Scientist: A tyrosine on one of the target's strands stands out at this site, with the tip of the binder's first helix against it. The target is a DUF806 family protein from Pediococcus ethanolidurans, and the design is a 66-residue minibinder.

Target sequence: MTSIAYIKQILVKNIDSLPNLSVEHIHTLSLGSDMNDTEPLLLITSLSEAGQSFGNNDPIGSTKRVQIQFYYPKDYLGDMELIETSVKKLLRKNQVNCNGDAGAVLTPDTKNILNTLKFIYEKEAI

Starting binder: SFNMFMAMLKAQVEAQNEGLSPEEAVDRFFELYKEPVKQAGEEYLKLFEEAKNDEEYRESLRRIFQ

In silico complex, binder last:
Amino acid sequence: MTSIAYIKQILVKNIDSLPNLSVEHIHTLSLGSDMNDTEPLLLITSLSEAGQSFGNNDPIGSTKRVQIQFYYPKDYLGDMELIETSVKKLLRKNQVNCNGDAGAVLTPDTKNILNTLKFIYEKEAI
Amino acid sequence: SFNMFMAMLKAQVEAQNEGLSPEEAVDRFFELYKEPVKQAGEEYLKLFEEAKNDEEYRESLRRIFQ
Repeated sequence: MTSIAYIKQILVKNIDSLPNLSVEHIHTLSLGSDMNDTEPLLLITSLSEAGQSFGNNDPIGSTKRVQIQFYYPKDYLGDMELIETSVKKLLRKNQVNCNGDAGAVLTPDTKNILNTLKFIYEKEAI
Repeated sequence: SFNMFMAMLKAQVEAQNEGLSPEEAVDRFFELYKEPVKQAGEEYLKLFEEAKNDEEYRESLRRIFQ
């Protein structure tokens, strides 16, 4: 299973434990101009390594890196910290650990809040 | 805006494929974001140019590409 599909499966399977998030707003790479702008959106991407994971040819498994970006509507009133902490906690229970927090930024145009979290997990070899 | 997601994603993919530094990835993001911003309106283009030249803001973006 790809890293993106694996992370999305964990979130969708446990959506009831995630405050203010809905399955229809969890995306991988298919964003359109029709995305709603009233609820938080999550974008899941894989982080590839330049020149491959050559230092990770362990016969037991490989290290996977993924990124989740939280895009909040303009003037969002919900508890962003609670949302993000809940996602980190859920993924941690599945041995997917947060190892990076880029900090919140505002989009240059509409001043939406974007927060980027990076995660790492070990995938067993077949 | 949603166009920001598209520009950011594309900048990350290009940075990985081309071996760009975080600073070069930020430059690529602003290049990719420029046309969508222009189409959104002149007031957004002004905000775009201010952000592009703001070193503190550029540092916050570099953290995304690290």

Colleague: That is the target's Tyr71. The binder's first helix lies across the strands beside it, while its other helices reach the stretch from Ala102 to Lys118. All structures and binding changes here are computed predictions, not observations. Each trial mutates the parent sequence, meaning the best binder so far.

Scientist: With methionine in place of Phe30, is predicted binding tightened or loosened?

Colleague: Loosened, by the look of it. Neither side chain at this second-helix position steadily touches the target, yet the binder's Ser1 loses its hydrogen bonds to the target's Asp109. The effect is presumably indirect, and Phe30 stays.

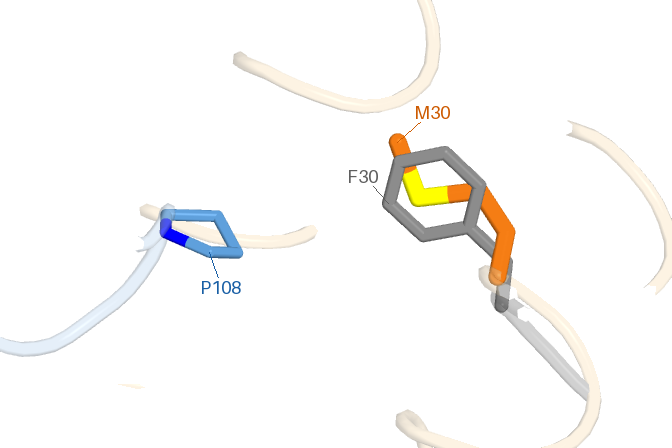
Methionine in place of Phe30 near the target's Pro108, with the old side chain gray, the new one orange and target residues blue. Each close-up shows one of several predicted models, with close polar atoms joined by dashes; only those that persist from model to model count as bonds in the text.

Scientist: Choose a label for leucine in place of Phe2: beneficial, detrimental or neutral.

Colleague: Beneficial, the prediction says. Phenylalanine lies against the target's Met35, Leu41 and Tyr71. Leucine gives up Leu41 but adds a backbone hydrogen bond to Tyr71, so a smaller hydrophobic group may let the helix tip settle better. Leu2 enters the parent sequence.

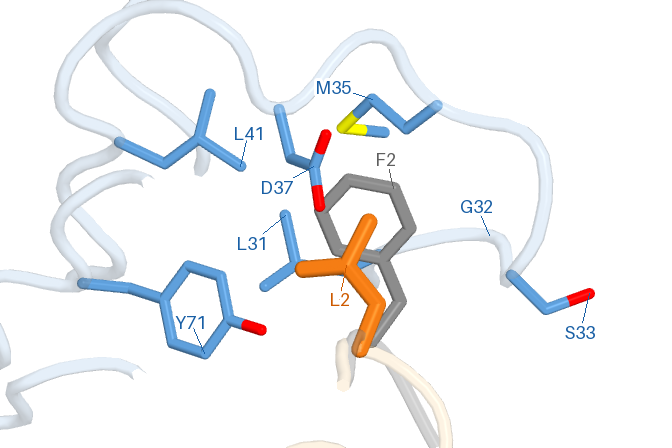
Leucine in place of Phe2, beside the target's Met35, Leu41 and Tyr71.

Scientist: Is the binder predicted to be weaker or stronger with isoleucine in place of Lys34?

Colleague: Neither. This second-helix position makes no lasting target contact with either residue, which probably explains its tolerance. Lys34 remains.

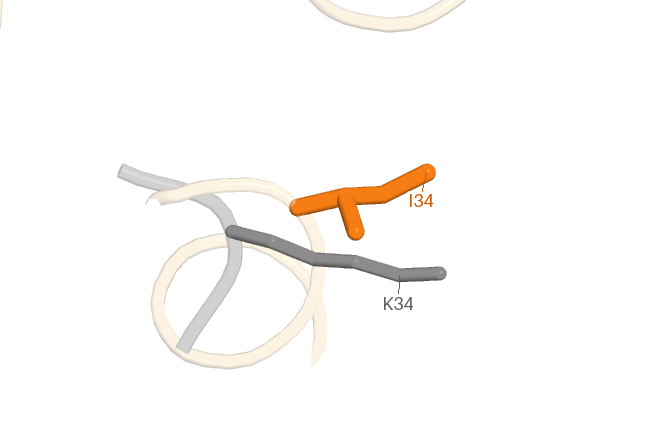
Isoleucine in place of Lys34, with no target residue close enough to draw.

Scientist: Which way does computed binding move with leucine in place of Phe5?

Colleague: Downward. From the first helix, phenylalanine spans the target's Leu31, Leu43, Gln69, Tyr71 and Leu114. Leucine keeps only Tyr71, and the binder shifts. In this parent sequence, the smaller side chain seems unable to hold that largely hydrophobic patch, so Phe5 stays.

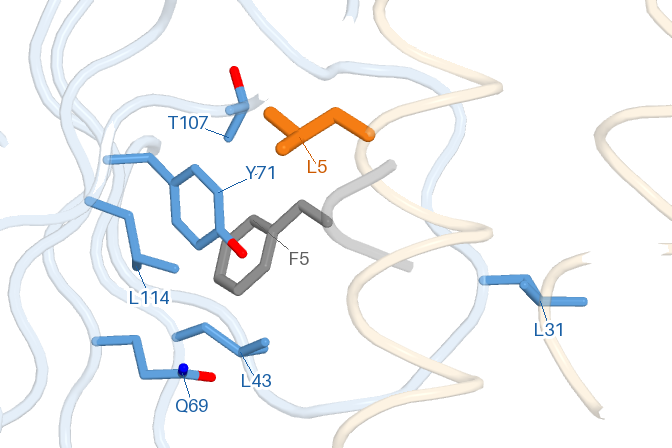
Leucine in place of Phe5, among the target's Leu31, Leu43, Gln69, Tyr71 and Leu114.

Scientist: Before I put arginine in place of Gln16 on the order sheet, is it expected to hurt binding?

Colleague: Yes, severely. Glutamine, farther along the first helix, hydrogen-bonds to the target's Ser48. Arginine instead reaches the target's Leu47 and Gln67, and the binder moves, breaking hydrogen bonds at its own Ser1. The longer, charged side chain probably cannot fit the original arrangement. We keep Gln16.

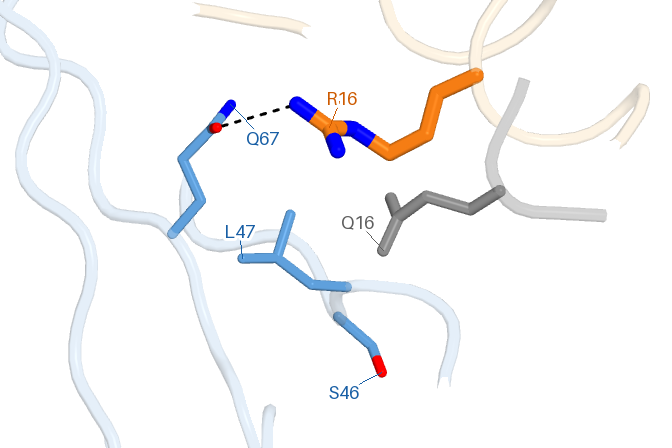
Arginine in place of Gln16 near the target's Ser46, Leu47 and Gln67, with the old binder laid onto the new pose.

Scientist: Does glutamate in place of Leu2 tighten or loosen the modelled binding?

Colleague: It loosens it greatly. Leucine's contacts with the target's Met35 and Tyr71 vanish, the binder shifts, and glutamate sits close to the target's Asp37. Lost hydrophobic contact and repulsion between negative charges are both likely causes. Leu2 stays.

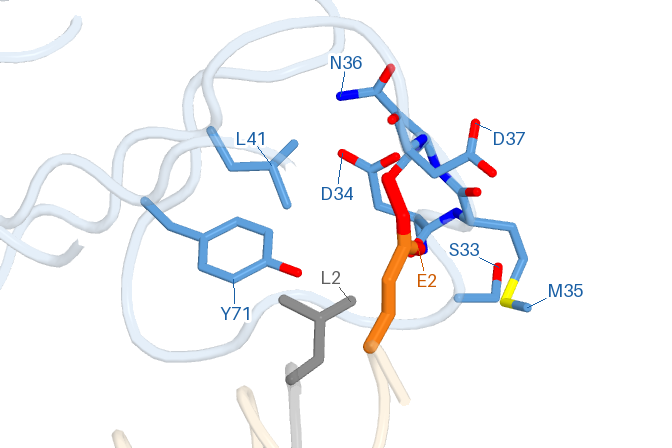
Glutamate in place of Leu2, near the target's Met35, Asp37 and Tyr71.

Scientist: How would you label valine in place of Ser60?

Colleague: Neutral, as predicted. Serine, on the fourth helix, only grazes the target's Val105. Valine rests against both Ala102 and Val105, but the binder's Ile64 loses Val105 and its Tyr57 loses Pro108. Gains and losses may cancel, and Ser60 remains.

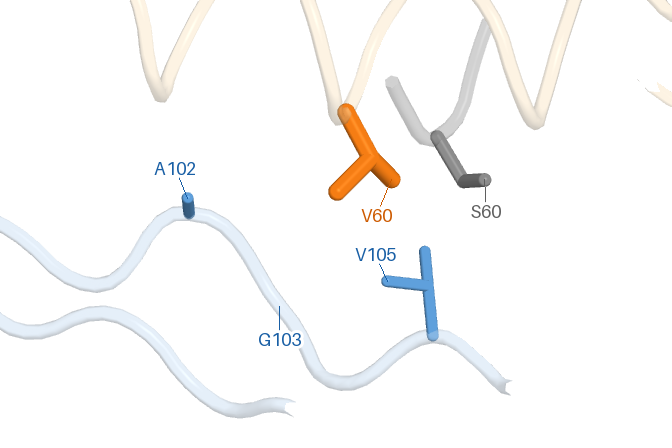
Valine in place of Ser60, beside the target's Ala102 and Val105.

Scientist: Weaker or stronger with glycine in place of Phe5?

Colleague: Much weaker, by the prediction. The ring's contacts across the target's strands disappear, leaving a backbone hydrogen bond to Tyr71. Glycine has no side chain to cover the patch and may also destabilize the helix. Phe5 is retained.

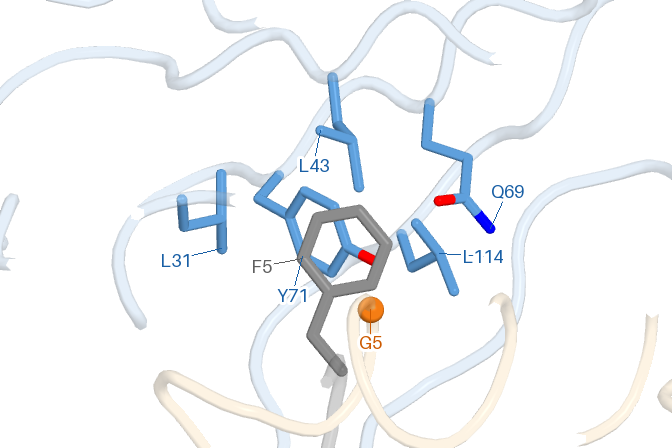
Glycine in place of Phe5, facing the target's Leu31, Leu43, Gln69, Tyr71 and Leu114.

Scientist: Where does predicted binding go with phenylalanine in place of Met4?

Colleague: Upward. Methionine, on the first helix, contacts the target's Thr107 and Pro108. Phenylalanine keeps both and reaches Val105, where the binder's Leu61 also takes over from Ile64. A broad, rigid ring plausibly fills this space better. Phe4 joins Leu2 in the parent sequence.

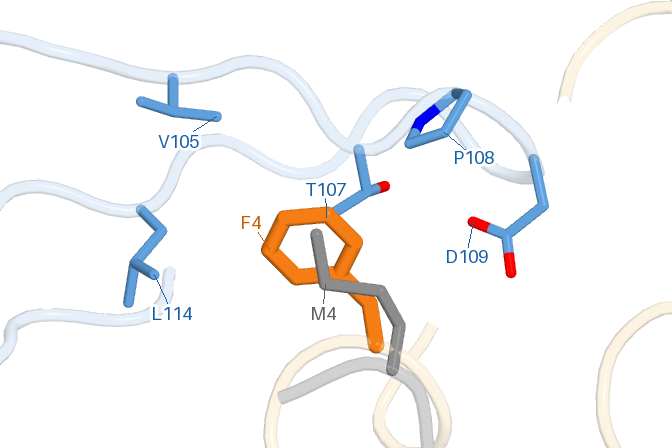
Phenylalanine in place of Met4, against the target's Val105, Thr107 and Pro108.

Scientist: Would ordering alanine in place of the binder's Leu47 cost any predicted binding?

Colleague: No, it's essentially neutral. Both residues touch the target's Pro108 from the third helix, so leucine's extra bulk appears dispensable. With nothing gained, the binder keeps Leu47.

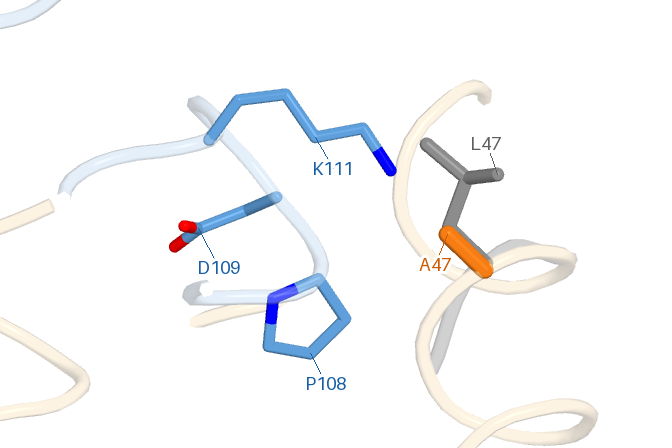
Alanine in place of the binder's Leu47, near the target's Pro108, Asp109 and Lys111.

Scientist: Tightened or loosened with phenylalanine in place of Tyr33?

Colleague: Sharply loosened, in the model. This second-helix tyrosine rests on the target's Pro108 and hydrogen-bonds to Asp109. Phenylalanine holds neither contact, and the binder repositions. Only a hydroxyl is removed, which suggests that its bond helps secure this target loop. Tyr33 stays.

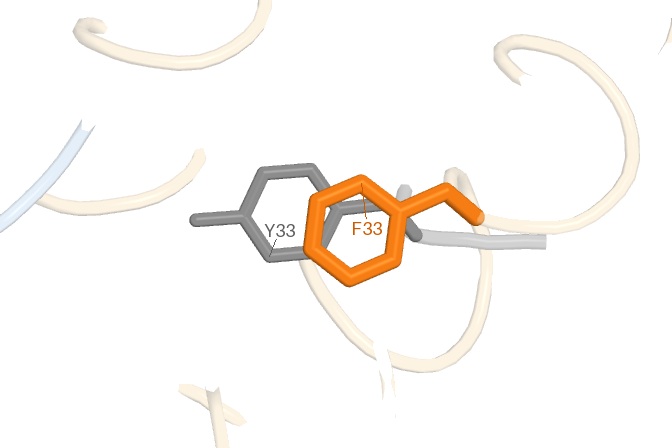
Phenylalanine in place of Tyr33, with the old binder laid onto the new pose and no target residue close enough to draw.

Scientist: Beneficial, detrimental or neutral: glutamine in place of Ser60?

Colleague: Predicted neutral. Like serine, glutamine merely brushes the target around Ala102 and Val105. Taken with the valine result, this suggests that the position contributes little. Ser60 remains.

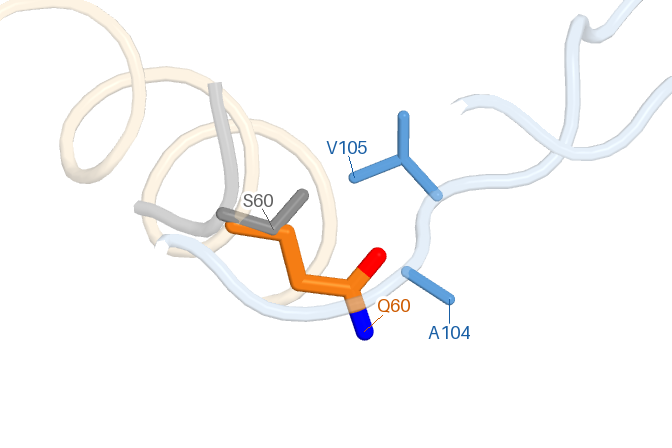
Glutamine in place of Ser60, near the target's Ala104 and Val105.

Scientist: Is computed binding weaker or stronger with phenylalanine in place of Gln12?

Colleague: Far weaker. Glutamine hydrogen-bonds from the first helix to the target's Gln67. The ring cannot make that bond and lies against the target's Leu114 in a shifted complex. A polar partner for Gln67 seems more useful than added hydrophobic surface, and Gln12 stays.

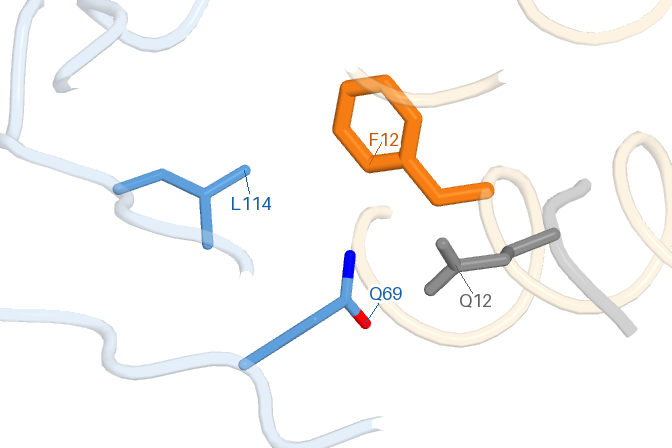
Phenylalanine in place of Gln12 near the target's Gln69 and Leu114, with the old binder laid onto the new pose.

Scientist: Which direction does binding take with phenylalanine in place of Tyr44?

Colleague: Steeply downward, the model predicts. Tyrosine, on the third helix, lies against the target's Asp109. Phenylalanine loses that contact, and the binder slips out of position. The hydroxyl may suit the charged surroundings, though no hydrogen bond from it to the target is evident. We keep Tyr44.

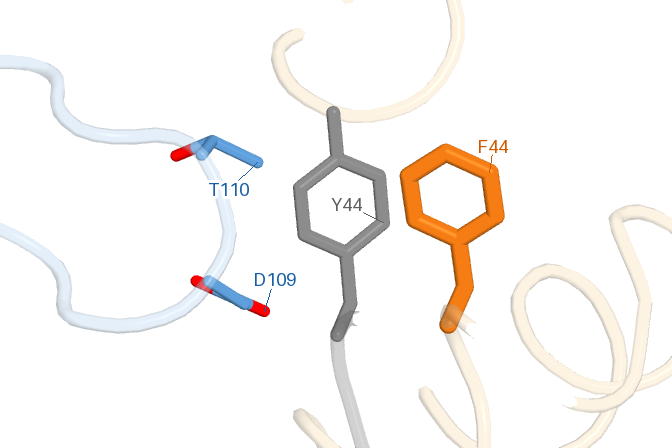
Phenylalanine in place of Tyr44, near the target's Asp109 and Thr110.

Scientist: Before asparagine in place of Leu9 goes on the order sheet, should I expect binding to suffer?

Colleague: No, it is predicted to help. Both side chains touch the target's Leu43 from the first helix. Asparagine is more polar, but no new hydrogen bond to the target appears, so the contacts leave the gain unexplained. Asn9 enters the parent sequence.

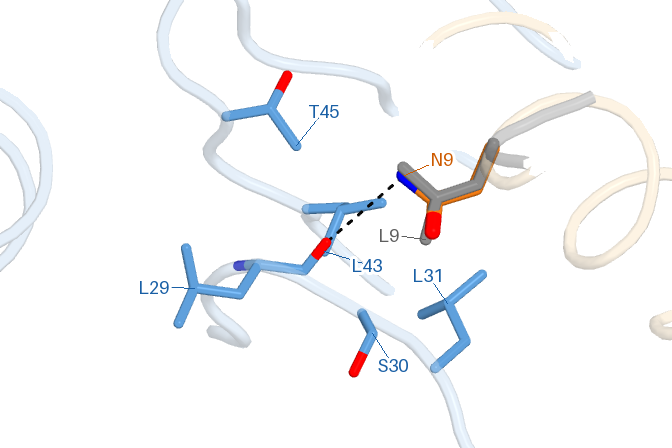
Asparagine in place of Leu9, near the target's Leu31, Leu43 and Thr45.

Scientist: With glutamate in place of Gln66, does binding tighten or loosen?

Colleague: Seemingly neither, going by the prediction. The binder's terminal residue hydrogen-bonds to the target's Lys118 through its backbone in both cases. That may be why a negative side chain adds nothing, even near a lysine. Gln66 stays.

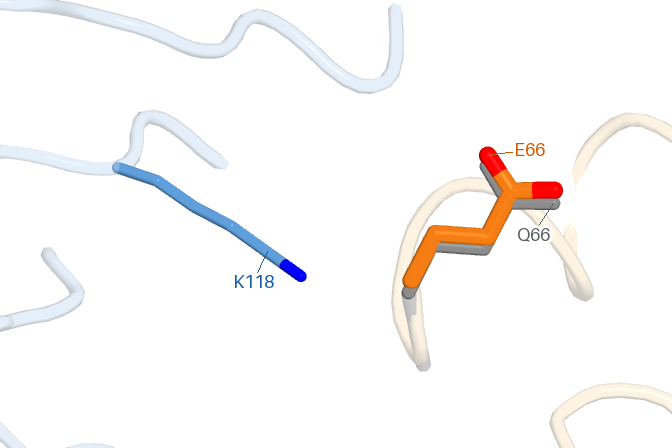
Glutamate in place of Gln66, beside the target's Lys118.

Scientist: What label fits leucine in place of Phe5, now that the parent sequence has Phe4 and Asn9?

Colleague: Neutral in this prediction. Leucine now keeps the ring's contacts with the target's Leu31, Leu43, Gln69, Tyr71 and Leu114, unlike before. The changed neighbors may steady the helix, though neither can be singled out. A mutation's cost can depend on its surroundings. Phe5 remains.

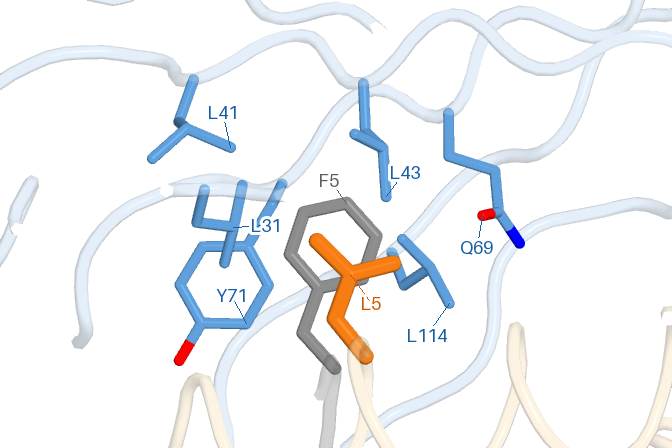
Leucine in place of Phe5, amid the target's Leu31, Leu43, Gln69, Tyr71 and Leu114.

Scientist: Stronger or weaker with serine in place of Phe5?

Colleague: Weaker, as modelled. Serine touches the target's Leu31 and Tyr71 but loses Leu43, Gln69 and Leu114, and the binder's Ser1 sheds backbone hydrogen bonds. A small polar group apparently covers too little of the patch. Phe5 stays.

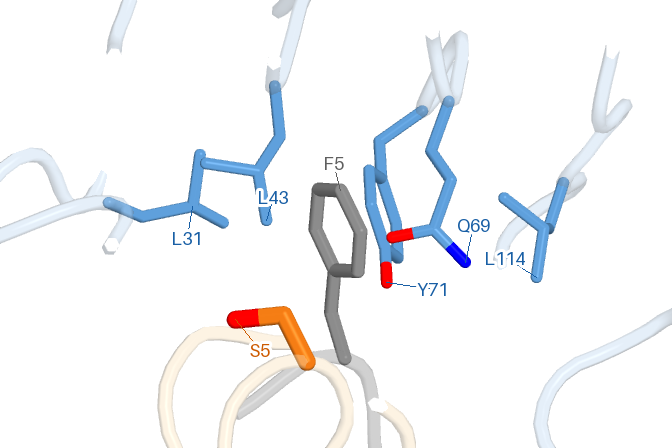
Serine in place of Phe5, facing the target's Leu31, Leu43, Gln69, Tyr71 and Leu114.

Scientist: How does predicted binding move with methionine in place of Phe4?

Colleague: A long way down. Both residues contact the target's Thr107 and Pro108 here, but with methionine the binder's Leu47 loses Pro108 and its Leu61 loses Val105. The ring may therefore support the neighboring helices against the target, consistent with the earlier gain from the opposite mutation. Phe4 is kept.

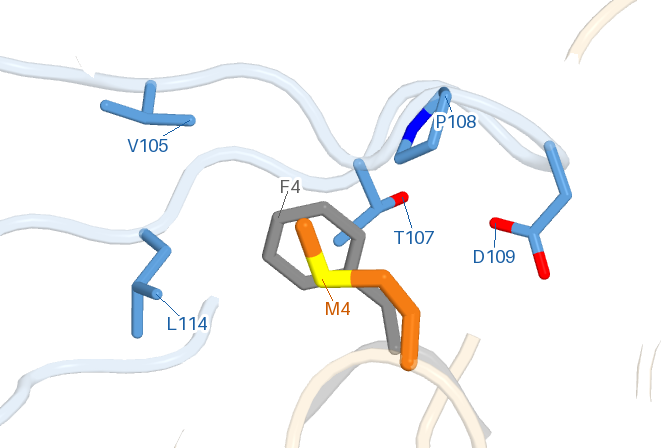
Methionine in place of Phe4, near the target's Val105, Thr107 and Pro108.

Scientist: Which design comes out best overall?

Colleague: The one with leucine in place of Phe2, phenylalanine in place of Met4 and asparagine in place of Leu9. It is predicted to be far better than the starting binder, with a confidently modelled interface.

Final binder: SLNFFMAMNKAQVEAQNEGLSPEEAVDRFFELYKEPVKQAGEEYLKLFEEAKNDEEYRESLRRIFQ

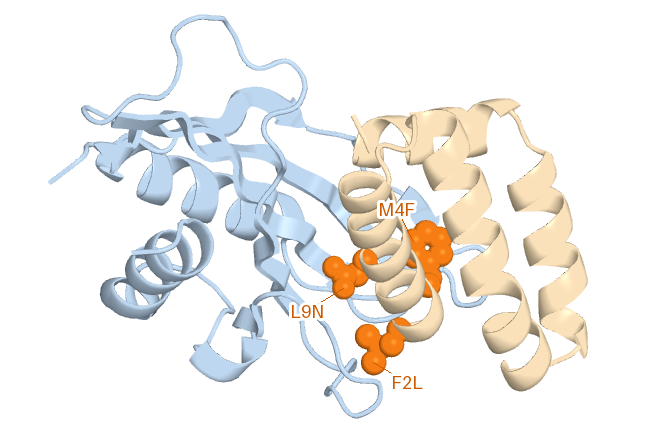
The whole final complex, with the target pale blue, the binder pale orange and the side chains that differ from the start as orange spheres.

Scientist: So what does this target want from a binder?

Colleague: The predictions favor a first helix with a hydrophobic tip and polar residues farther along. Leucine suits binder position 2, against the target's Met35 and Tyr71, and phenylalanine suits position 4, against Thr107 and Pro108. Position 5 needs a large hydrophobic side chain over the target's Leu31, Leu43, Tyr71 and Leu114, with phenylalanine more dependable than leucine. Asparagine is preferred to leucine at position 9, for unclear reasons, and the binder's Gln12 and Gln16 supply hydrogen bonds to the target's Gln67 and Ser48.

The predictions also favor keeping the binder's Tyr33 and Tyr44 beside the target's Asp109. The binder's Ser1 hydrogen-bonds to Tyr71 and the target loop around Asp109, and many unfavorable mutations disturb those bonds, although Ser1 itself is never varied. Binder positions 34, 47, 60 and 66 tolerate the replacements tried. What the predictions disfavor is a negative charge at position 2, methionine at 4 or 30, glycine or serine at 5, phenylalanine at 12, arginine at 16, and removing the hydroxyl from Tyr33 or Tyr44.